# Fitting an antibody to a bacterial HARE-type helix-turn-helix protein

The surface this antibody covers is mostly helical, with a hydrophobic patch beside a cluster of charged side chains. It belongs to a bacterial HTH HARE-type domain-containing protein, and the binder is an Fv made of heavy and light variable domains. All structures and binding effects here come from computation, not from experiment.

Target sequence: MYAKTEAAYLILKDYKKPLHVREIIRIALANGMFETKGKTPELSLSASIYSENKLRTQKGESLRFCRIGKETWGLIEWGLEPIKPKVSKWVRRG

Starting Fv: VH: EVQLQESGPSLVKPSQTLSLTCSVTGDSSIFIAWSWIRKFPGNKLEYMGYIGYRDYTKYHPSLKSRISITRDTSKNQHYLQLSSVTTEDTATYYCANILLDYWGEGTLVTVSA VL: DIVLTQSPATLSVTPGDSVSLSCRASQSISDDLHWYQQKSHESPRLLIKYASTRVSGIPSRFSGSGSGTDFTLSINSVETEDFGMYFCQQDKSSPWTFGGGTKLEIK

Predicted structure:
């Protein structure tokens, strides 16, 4: 079984195009990549993606997921240039 | 580019089992689930079911007693079997991915004595 | 099963006309309604997903609207390549079902 954001990453990488959250869920469930125990699997997946993005931002790490539209996600790595962490300084008051 | 191609007999006798193969070529995904759809004379479309990773399947309730969808990952093929066919099973059969945005060319199967 | 009723069964138009195709669901399907085109001797082609989202590569003259039970596919300024069959499809509830189709033909 996969964590929800790992399933989403692998599915997007395999399909090579932006997908709606409901499409990601359908593919994941049909392929046994994770199971849903709640009634709102699309909300759970969305929350997991936002949580990963928030955590990576807090740690200064490159994001994997890019919101392309309403409930639609793609991969940052598709943006013609790989996004790599840089050694950089945050200026909080400046 | 992903391509899907159906193959199998074009003529099947009543009470026999209809067996079709979908061959997938091109840049195939590991985590794609594959569907079968049929189009009856008169342009009525019916979603028959799918198979996904580790042979997880879901079938149309009206076909559940007669349908089997299987796959061979090493050959990039999926198979449809529909048992106890009648002339009402005459249709063009398509394979597609689960999102129904990639379709095969379709193959006409006629059920006739 | 959710029944999708498409109307009219046939639309006869001249290239350049603008048309609307109707799909009505027997119960609410939210926006889980998708539109397909199928020309003679071709496989179905996905045009619109989730009622109003045009698929990449589909001309902007195609648009979709609606939610719940009433859905519309609109084609502004029909071109000769647009003639063929149009189907709506729902995947809100199993079994997934298709409408009976609308044939768009030259007048």
């Amino acid at each position: 079984m996969y964590a929800k954001t790992e399933a989403a990453y692998l599915i997007l990488k395999d399909y090579k195009k932006p997908l709606h959250v409901r499409e990601i869920i359908r593919i994941a469930l049909a392929n046994g990549m994770f199971e849903t125990k709640g009634k709102t699997p699309e909300l759970s997946l969305s929350a997991s993606i936002y949580s990963e993005n928030k955590l990576r931002t807090q740690k200064g790490e490159s994001l994997r997921f890019c919101r392309i539209g309403k409930e639609t996600w793609g991969l940052i790595e598709w943006g013609l240039e790989p996004i790599k962490p840089k050694v950089s300084k945050w200026v909080r008051r400046g | 580019e992903v391509q899907l191609q159906e193959s199998g007999p074009s003529l099947v006798k009543p009470s026999q089992t209809l067996s079709l193969t979908c061959s997938v070529t091109g840049d195939s995904s590991i985590f794609i689930a594959w569907s079968w759809i049929r189009k009856f004379p008169g342009n009525k479309l019916e979603y028959m079911g799918y198979i996904g990773y580790r042979d997880y399947t879901k079938y149309h309730p009206s076909l559940k007693s007669r349908i089997s969808i299987t796959r061979d990952t090493s050959k990039n093929q999926h198979y449809l079997q529909l048992s106890s066919v009648t002339t009402e099973d005459t249709a063009t059969y398509y394979c597609a991915n689960i999102l129904l945005d990639y379709w095969g060319e379709g193959t006409l199967v006629t059920v006739s004595a | 099963d959710i029944v999708l009723t498409q109307s009219p069964a046939t639309l006869s138009v001249t290239p350049g006309d603008s048309v609307s195709l109707s799909c009505r669901a027997s119960q609410s399907i939210s926006d889980d309604l998708h539109w397909y085109q199928q020309k003679s001797h071709e496989s179905p082609r996905l045009l619109i997903k989730y009622a109003s989202t045009r698929v990449s590569g589909i001309p902007s003259r195609f648009s979709g609207s609606g939610s719940g039970t009433d859905f519309t596919l609109s084609i502004n300024s029909v071109e000769t390549e647009d003639f063929g069959m149009y189907f709506c499809q729902q995947d809100k509830s199993s079994p997934w079902t298709f409408g009976g189709g609308t044939k768009l033909e030259i007048k």

Binder residues carry H: or L: for the heavy or light chain, and target residues have no prefix. Numbering is sequential along each chain and follows no antibody scheme.

In the starting model, the heavy chain covers Leu10, Asp14, Tyr15, Ile27, Ala30, Asn31 and Met33, while the light chain faces His20, Arg22, Glu23 and Arg26. Each variant is built on, and compared with, the baseline: the best design up to that point.

## H:Tyr50Phe + L:Asp31His

This pair is computed to be strongly unfavorable. In the baseline, H:Tyr50 rests against Ala30 and L:Asp31 forms a salt bridge with Arg22. Phenylalanine drops a hydroxyl and histidine drops the negative charge, but the variant has no reliable binding mode to show which matters.

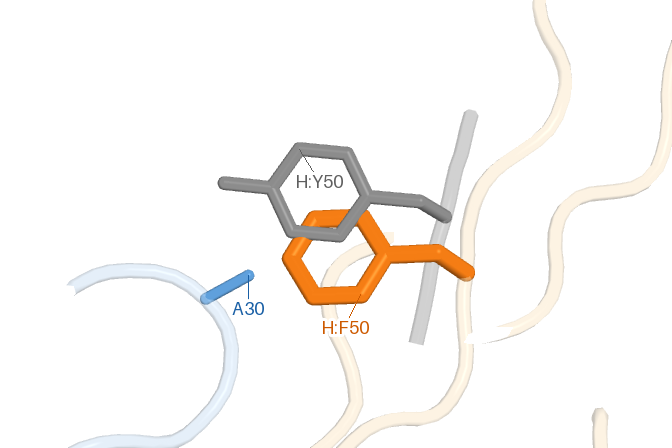
H:Tyr50Phe near Ala30, with the old side chain in gray, the new one in orange and the target in blue. These views use one predicted model apiece and draw its polar contacts as dashes; some don't hold up in repeat predictions, and the text doesn't count them.

## H:Arg54Asn + H:Asp101Glu

The computed effect is favorable. Neither original residue holds a steady contact. H:Asn54 only grazes Asn31, whereas H:Glu101, in CDR-H3, hydrogen-bonds to Tyr15 and forms a salt bridge with Lys17. Glutamate's extra methylene plausibly brings the charge within reach, though the substitutions are not tested separately. Both enter the baseline.

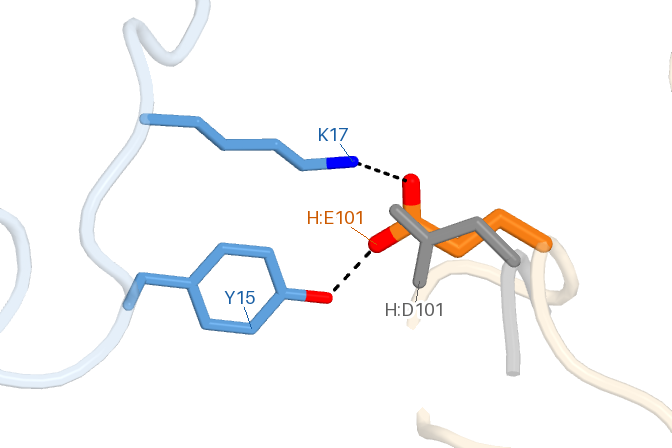
H:Asp101Glu with Tyr15 and Lys17.

## H:Ile30Val + L:Tyr50Pro

Together these are computed to be highly unfavorable, and no convincing complex emerges. H:Ile30 makes a backbone hydrogen bond to Asp14, which valine could in principle keep. L:Tyr50 lies across His20, Arg22 and Glu23, so replacing its broad ring with a small, backbone-constraining proline seems the likelier problem.

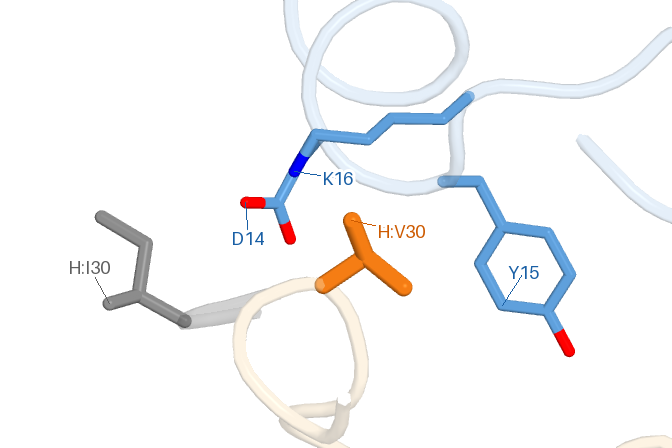
H:Ile30Val beside Asp14, Tyr15 and Lys16.

## H:Ser29Tyr + H:Tyr56Arg

This variant is computed to be favorable and becomes the baseline. In CDR-H1, serine's hydrogen bond to Asp14 gives way to a tyrosine lying against Asp14 and Tyr15. In CDR-H2, H:Arg56 leans on Gly32 where the old tyrosine met Ala30. Broader coverage around Tyr15 may help, but either substitution could be responsible.

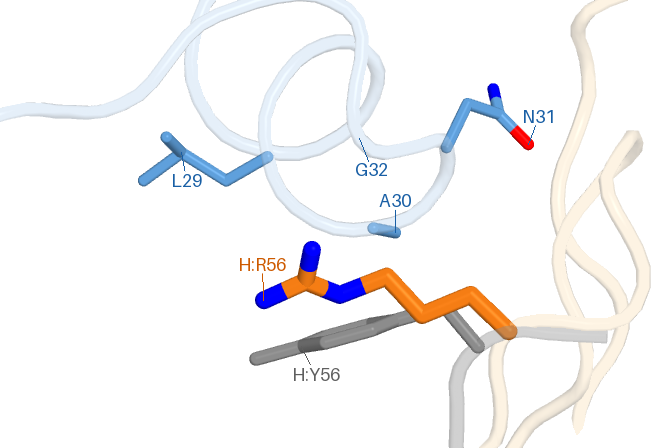
H:Tyr56Arg alongside Leu29, Ala30, Asn31 and Gly32.

## H:Ile32Val + H:Leu99Arg

The pair is computed to be very unfavorable. H:Ile32 and H:Leu99 both sit against Tyr15, and the leucine also reaches Glu23, Arg26 and Ile27. The variant docks differently, with H:Val32 making a backbone hydrogen bond to Asn31, and H:Arg99 touching Ala30 and bonding to the Leu29 backbone. A charge probably fits poorly in the leucine's largely hydrophobic niche.

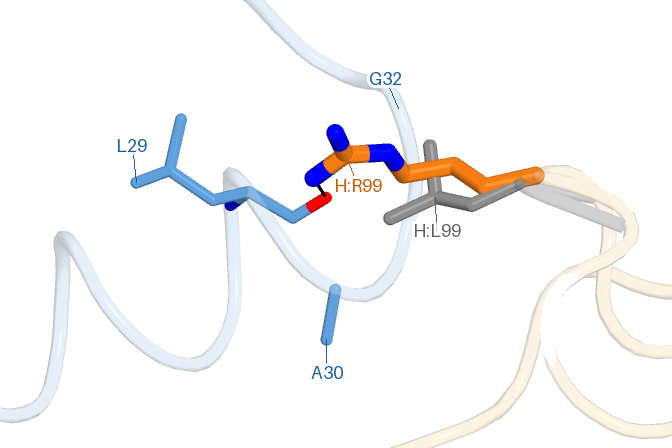
H:Leu99Arg with Leu29, Ala30 and Gly32.

## H:Glu101Ser + L:Tyr50Leu

Here the computed effect is strongly unfavorable. Short, neutral H:Ser101 loses the links to Tyr15 and Lys17. The Fv shifts, and L:Leu50 merely brushes Glu35 instead of covering His20, Arg22 and Glu23. Both chains lose a foothold, so the cost cannot be assigned to one.

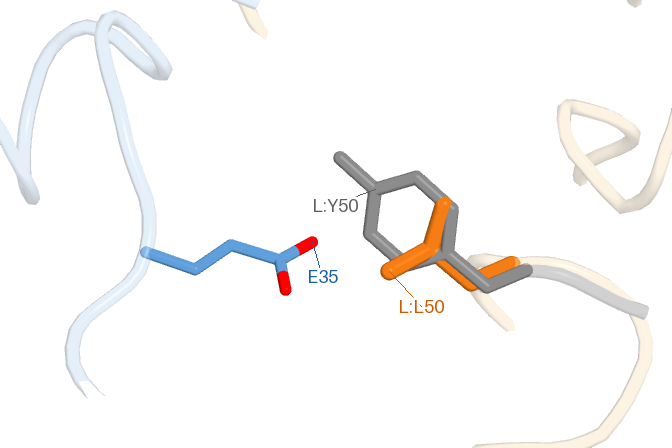
L:Tyr50Leu near Glu35.

## H:Gly52Tyr + H:Tyr102Asp

These substitutions are computed to be unfavorable. H:Tyr52 presses on Ala30, which glycine only skims, and H:Asp102 turns a hydrogen bond with Lys17 into a salt bridge. CDR-H1 also gains packing on Ile11, Ile27 and Asn31.

However, H:Tyr50 leaves Ala30, H:Tyr53 loses its backbone hydrogen bond to Asn31, and H:Arg56 leaves Gly32. The new ring appears to make its contact at its neighbors' expense.

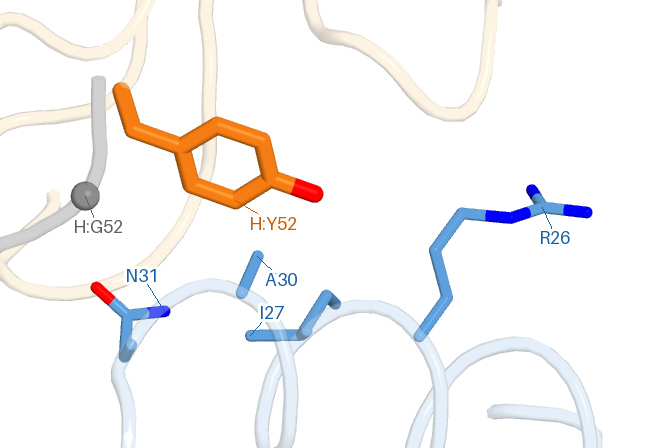
H:Gly52Tyr among Arg26, Ile27, Ala30 and Asn31.

## H:Gly52Gln + L:Asp31His

This combination is computed to be highly unfavorable. H:Gln52 finds no steady partner, and L:His31 does not replace the salt bridge to Arg22. Packing also disappears between H:Arg56 and Gly32, H:Ile98 and Arg26, and L:Tyr50 and His20. Crowding in CDR-H2 and the missing charge could both contribute.

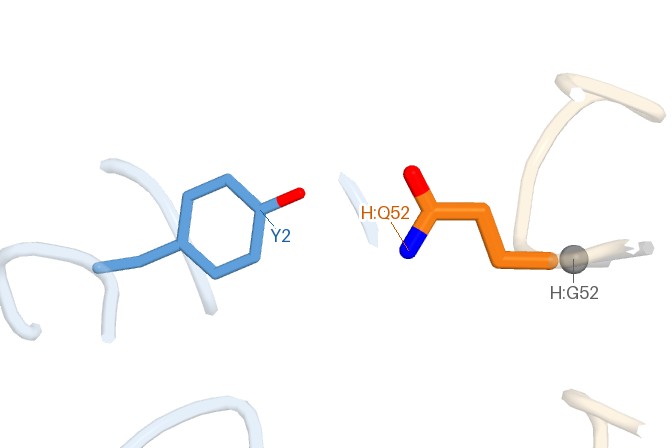
H:Gly52Gln with Tyr2.

## L:Tyr50Glu + L:Asp91Glu

The computed result is unfavorable. In the baseline, L:Asp91 holds Arg26 through packing, a salt bridge and a backbone hydrogen bond. The variant binds in another orientation, where L:Glu91 has no steady contact and L:Glu50 lies near the like-charged Glu35. Acids may look suited to an arginine-rich surface, but L:Tyr50 also borders Glu23, which would tend to repel one.

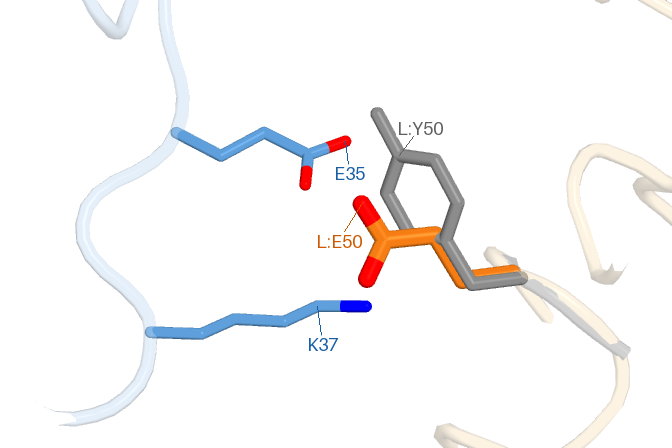
L:Tyr50Glu near Glu35 and Lys37.

## H:Ile98Ser + H:Leu99Lys

This change to CDR-H3 is computed to be severely unfavorable, leaving no dependable model of the complex. H:Ile98 normally rests on Arg26, while H:Leu99 fits among Tyr15, Glu23, Arg26 and Ile27. Making both polar presumably removes the loop's hydrophobic grip, and the chance of pairing lysine with Glu23 does not appear to compensate.

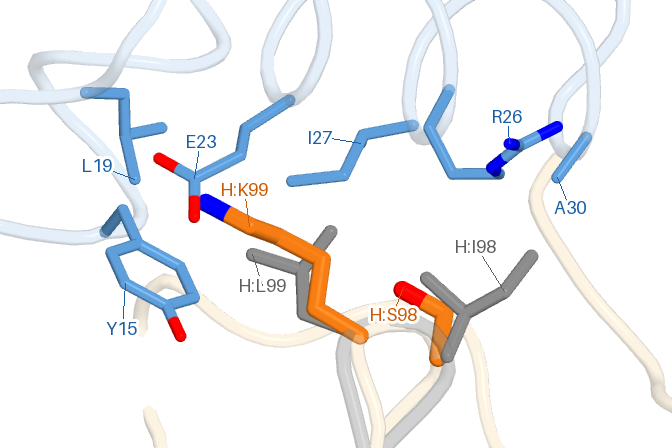
H:Ile98Ser + H:Leu99Lys facing Tyr15, Glu23, Arg26, Ile27 and Ala30.

## H:Gly52Phe + H:Asn97Arg

The variant is computed to be strongly unfavorable. In the baseline, H:Gly52 sits just off Ala30 and Asn31, and H:Asn97 hydrogen-bonds to Tyr15. Both replacements are much larger and may crowd the interface, although the placement is too uncertain to confirm it.

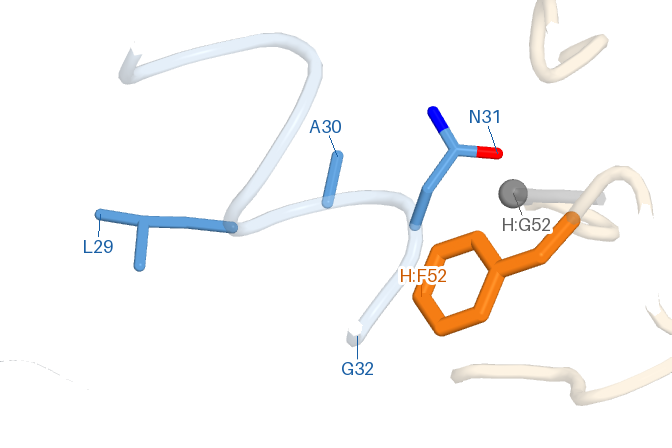
H:Gly52Phe beside Leu29, Ala30, Asn31 and Gly32.

## H:Gly52Met + L:Asp91Tyr

The computed effect of this pair is very unfavorable. The Fv repositions, leaving H:Met52 brushing Tyr2, away from glycine's place by Ala30 and Asn31. L:Tyr91 keeps none of aspartate's hold on Arg26. Even a flexible side chain may be too much at H:52, which makes the tyrosine hard to judge.

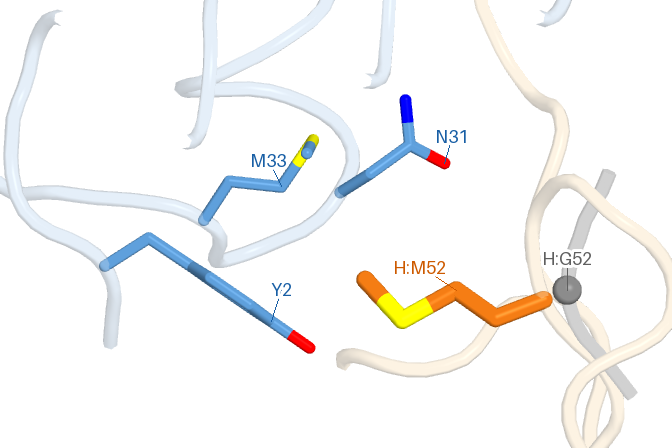
H:Gly52Met with Tyr2, Asn31 and Met33.

## H:Ile32Phe + L:Asp91Trp

This pair is computed to be favorable, and both substitutions are carried forward. H:Phe32 keeps the contact with Tyr15, now ring against ring. L:Trp91 gives up the salt bridge and backbone hydrogen bond to Arg26 but still lies against it, and an indole can be a good partner for arginine's flat, charged end.

Elsewhere, H:Phe31 gains a backbone hydrogen bond to Tyr15 and L:Asp31 a salt bridge to Lys70, while H:Leu99 releases Arg26 and H:Tyr102 releases Lys17. The gain may reflect this wider adjustment as much as either ring.

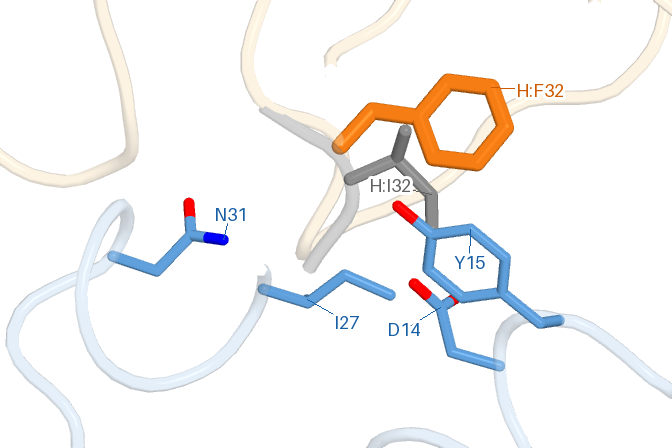
H:Ile32Phe among Asp14, Tyr15, Ile27 and Asn31.

## H:Ala33Ser + L:Trp91Asp

These are computed to be unfavorable. H:Ser33 hydrogen-bonds to Asn31, where alanine only grazes Tyr15, Ala30 and Asn31, and L:Asp91 restores the salt bridge to Arg26. The added polar contacts do not explain the result. Tryptophan's broad face may be worth more than the charge, or burying the serine hydroxyl may be costly.

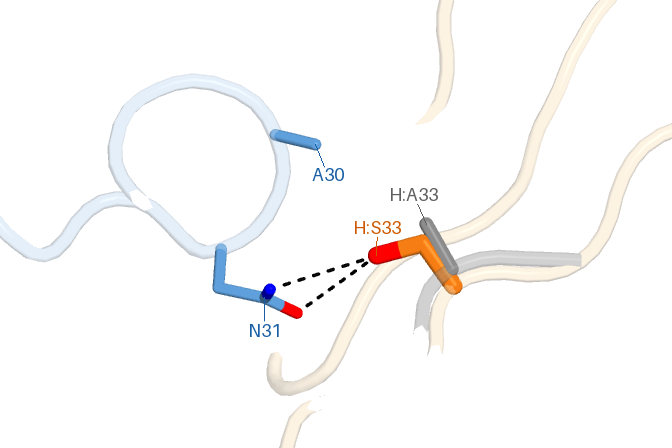
H:Ala33Ser next to Ala30 and Asn31.

## H:Tyr29Asn + H:Leu99Phe

The outcome is computed to be unfavorable. H:Asn29 stays against Asp14 and Tyr15 and adds a hydrogen bond to the Asp14 backbone, while H:Ile30 gains packing on Asp14. H:Phe99 keeps Glu23 and Ile27 and picks up Arg26, but loses Tyr15. H:Phe32 also leaves Tyr15, and H:Phe31 loses its backbone bond to Asn31. A looser fit around Tyr15 is a plausible cause.

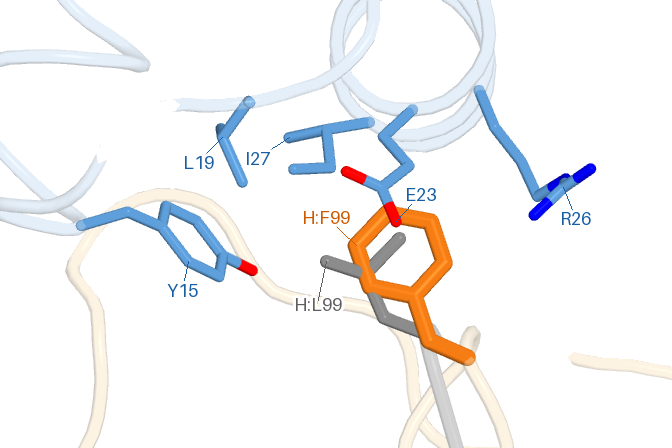
H:Leu99Phe with Tyr15, Leu19, Glu23, Arg26 and Ile27.

## H:Phe31Val + L:Tyr50Trp

This variant is computed to be unfavorable. H:Phe31 lies against Leu10, Asp14, Asn31 and Met33, with backbone hydrogen bonds to Asp14, Tyr15 and Asn31. Valine only skims Asp14 and Tyr15, and H:Tyr29 slips off Asp14. L:Trp50 keeps His20 and Arg22 but loses tyrosine's packing on Glu23 and hydrogen bond to Arg26. New CDR-H3 contacts with Tyr15, Arg26 and Ala30 apparently cannot make up the difference.

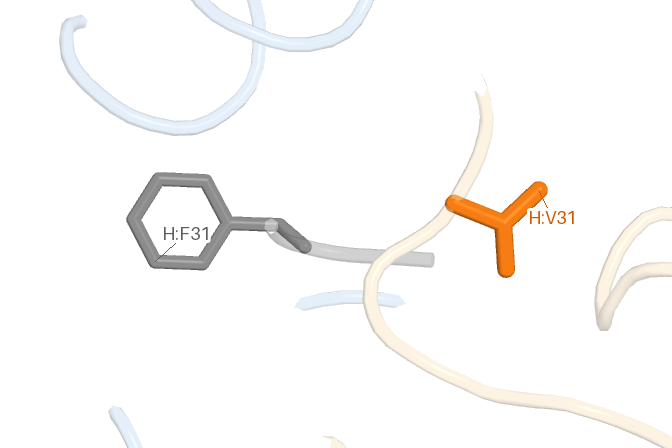
The H:Phe31Val substitution in close-up.

## H:Tyr29Phe + L:Tyr50Arg

The computed effect is highly unfavorable, with no trustworthy binding mode. H:Phe29 retains the ring that meets Asp14 and Tyr15, so it looks the milder change. L:Arg50 would put a positive charge where tyrosine sits beside Arg22 and Arg26, and repulsion there might outweigh any attraction to Glu23.

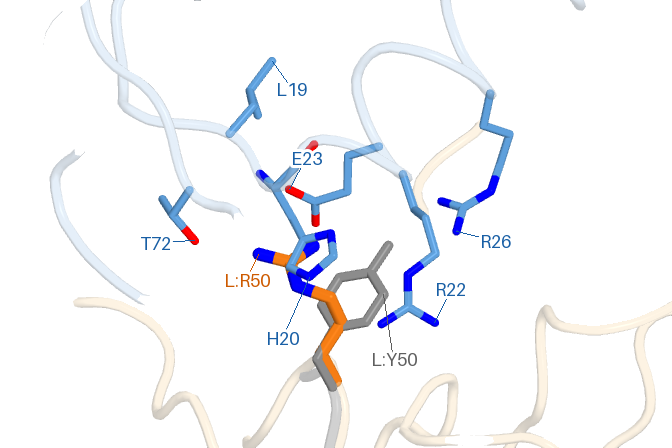
L:Tyr50Arg facing His20, Arg22, Glu23 and Arg26.

## L:Asp31Glu + L:Asp32Gly

This CDR-L1 pair is computed to be strongly unfavorable. Both aspartates form salt bridges with Arg22, and L:Asp31 also reaches Lys70, despite lying near Glu71. In the variant's altered orientation, L:Glu31 pairs with Lys37 and L:Gly32 has no steady contact. One lengthened acid seems unable to hold Arg22 as the original pair does.

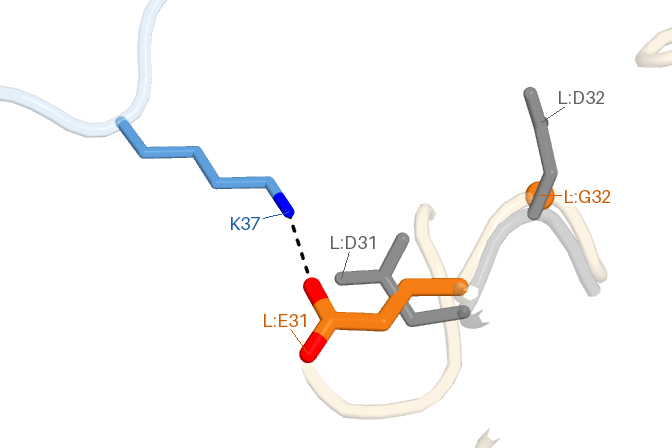
L:Asp31Glu + L:Asp32Gly with Lys37.

## The resulting design

The best design carries H:Ser29Tyr + H:Ile32Phe + H:Arg54Asn + H:Tyr56Arg + H:Asp101Glu + L:Asp91Trp. It is computed to be far more favorable than the starting Fv, with moderate confidence in the modelled interface.

Final Fv: VH: EVQLQESGPSLVKPSQTLSLTCSVTGDSYIFFAWSWIRKFPGNKLEYMGYIGYNDRTKYHPSLKSRISITRDTSKNQHYLQLSSVTTEDTATYYCANILLEYWGEGTLVTVSA VL: DIVLTQSPATLSVTPGDSVSLSCRASQSISDDLHWYQQKSHESPRLLIKYASTRVSGIPSRFSGSGSGTDFTLSINSVETEDFGMYFCQQWKSSPWTFGGGTKLEIK

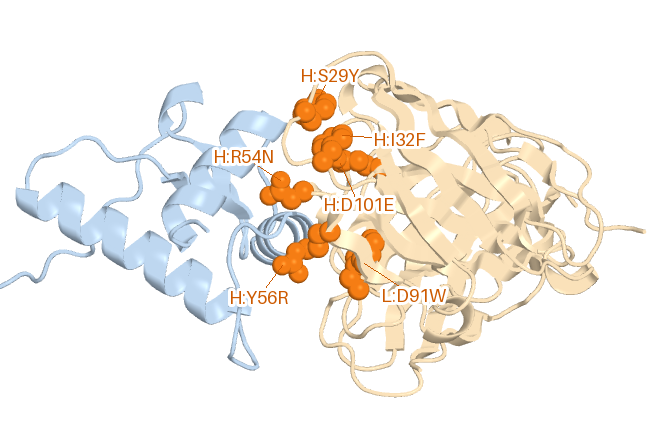
The final complex, with the target in pale blue, the binder in pale orange and the side chains that differ from the start as orange spheres.

## What this target wants from a binder

Because every variant pairs substitutions, preferences at single positions remain inferences. On the heavy chain, the predictions favor aromatic and hydrophobic coverage: H:Phe31 against Leu10 and Met33, with H:Tyr29, H:Phe32 and H:Leu99 around Tyr15. Backbone hydrogen bonds from CDR-H1 and CDR-H2 secure Asp14 and Asn31, and glutamate at H:101 supplies the reach for Lys17.

On the charged side, they favor aspartates at L:31 and L:32 for Arg22, L:Lys49 opposite Glu23, and tyrosine at L:50 spanning His20, Arg22 and Glu23. Arg26 is well served by packing from L:Trp91, L:Trp96 and H:Ile98.

The predictions argue against enlarging H:Gly52, putting a positive charge at H:99, shrinking H:Phe31, or replacing L:Tyr50 or the CDR-L1 aspartates. An added hydrogen bond or salt bridge is no guarantee of a predicted gain, especially if the packing around it gives way.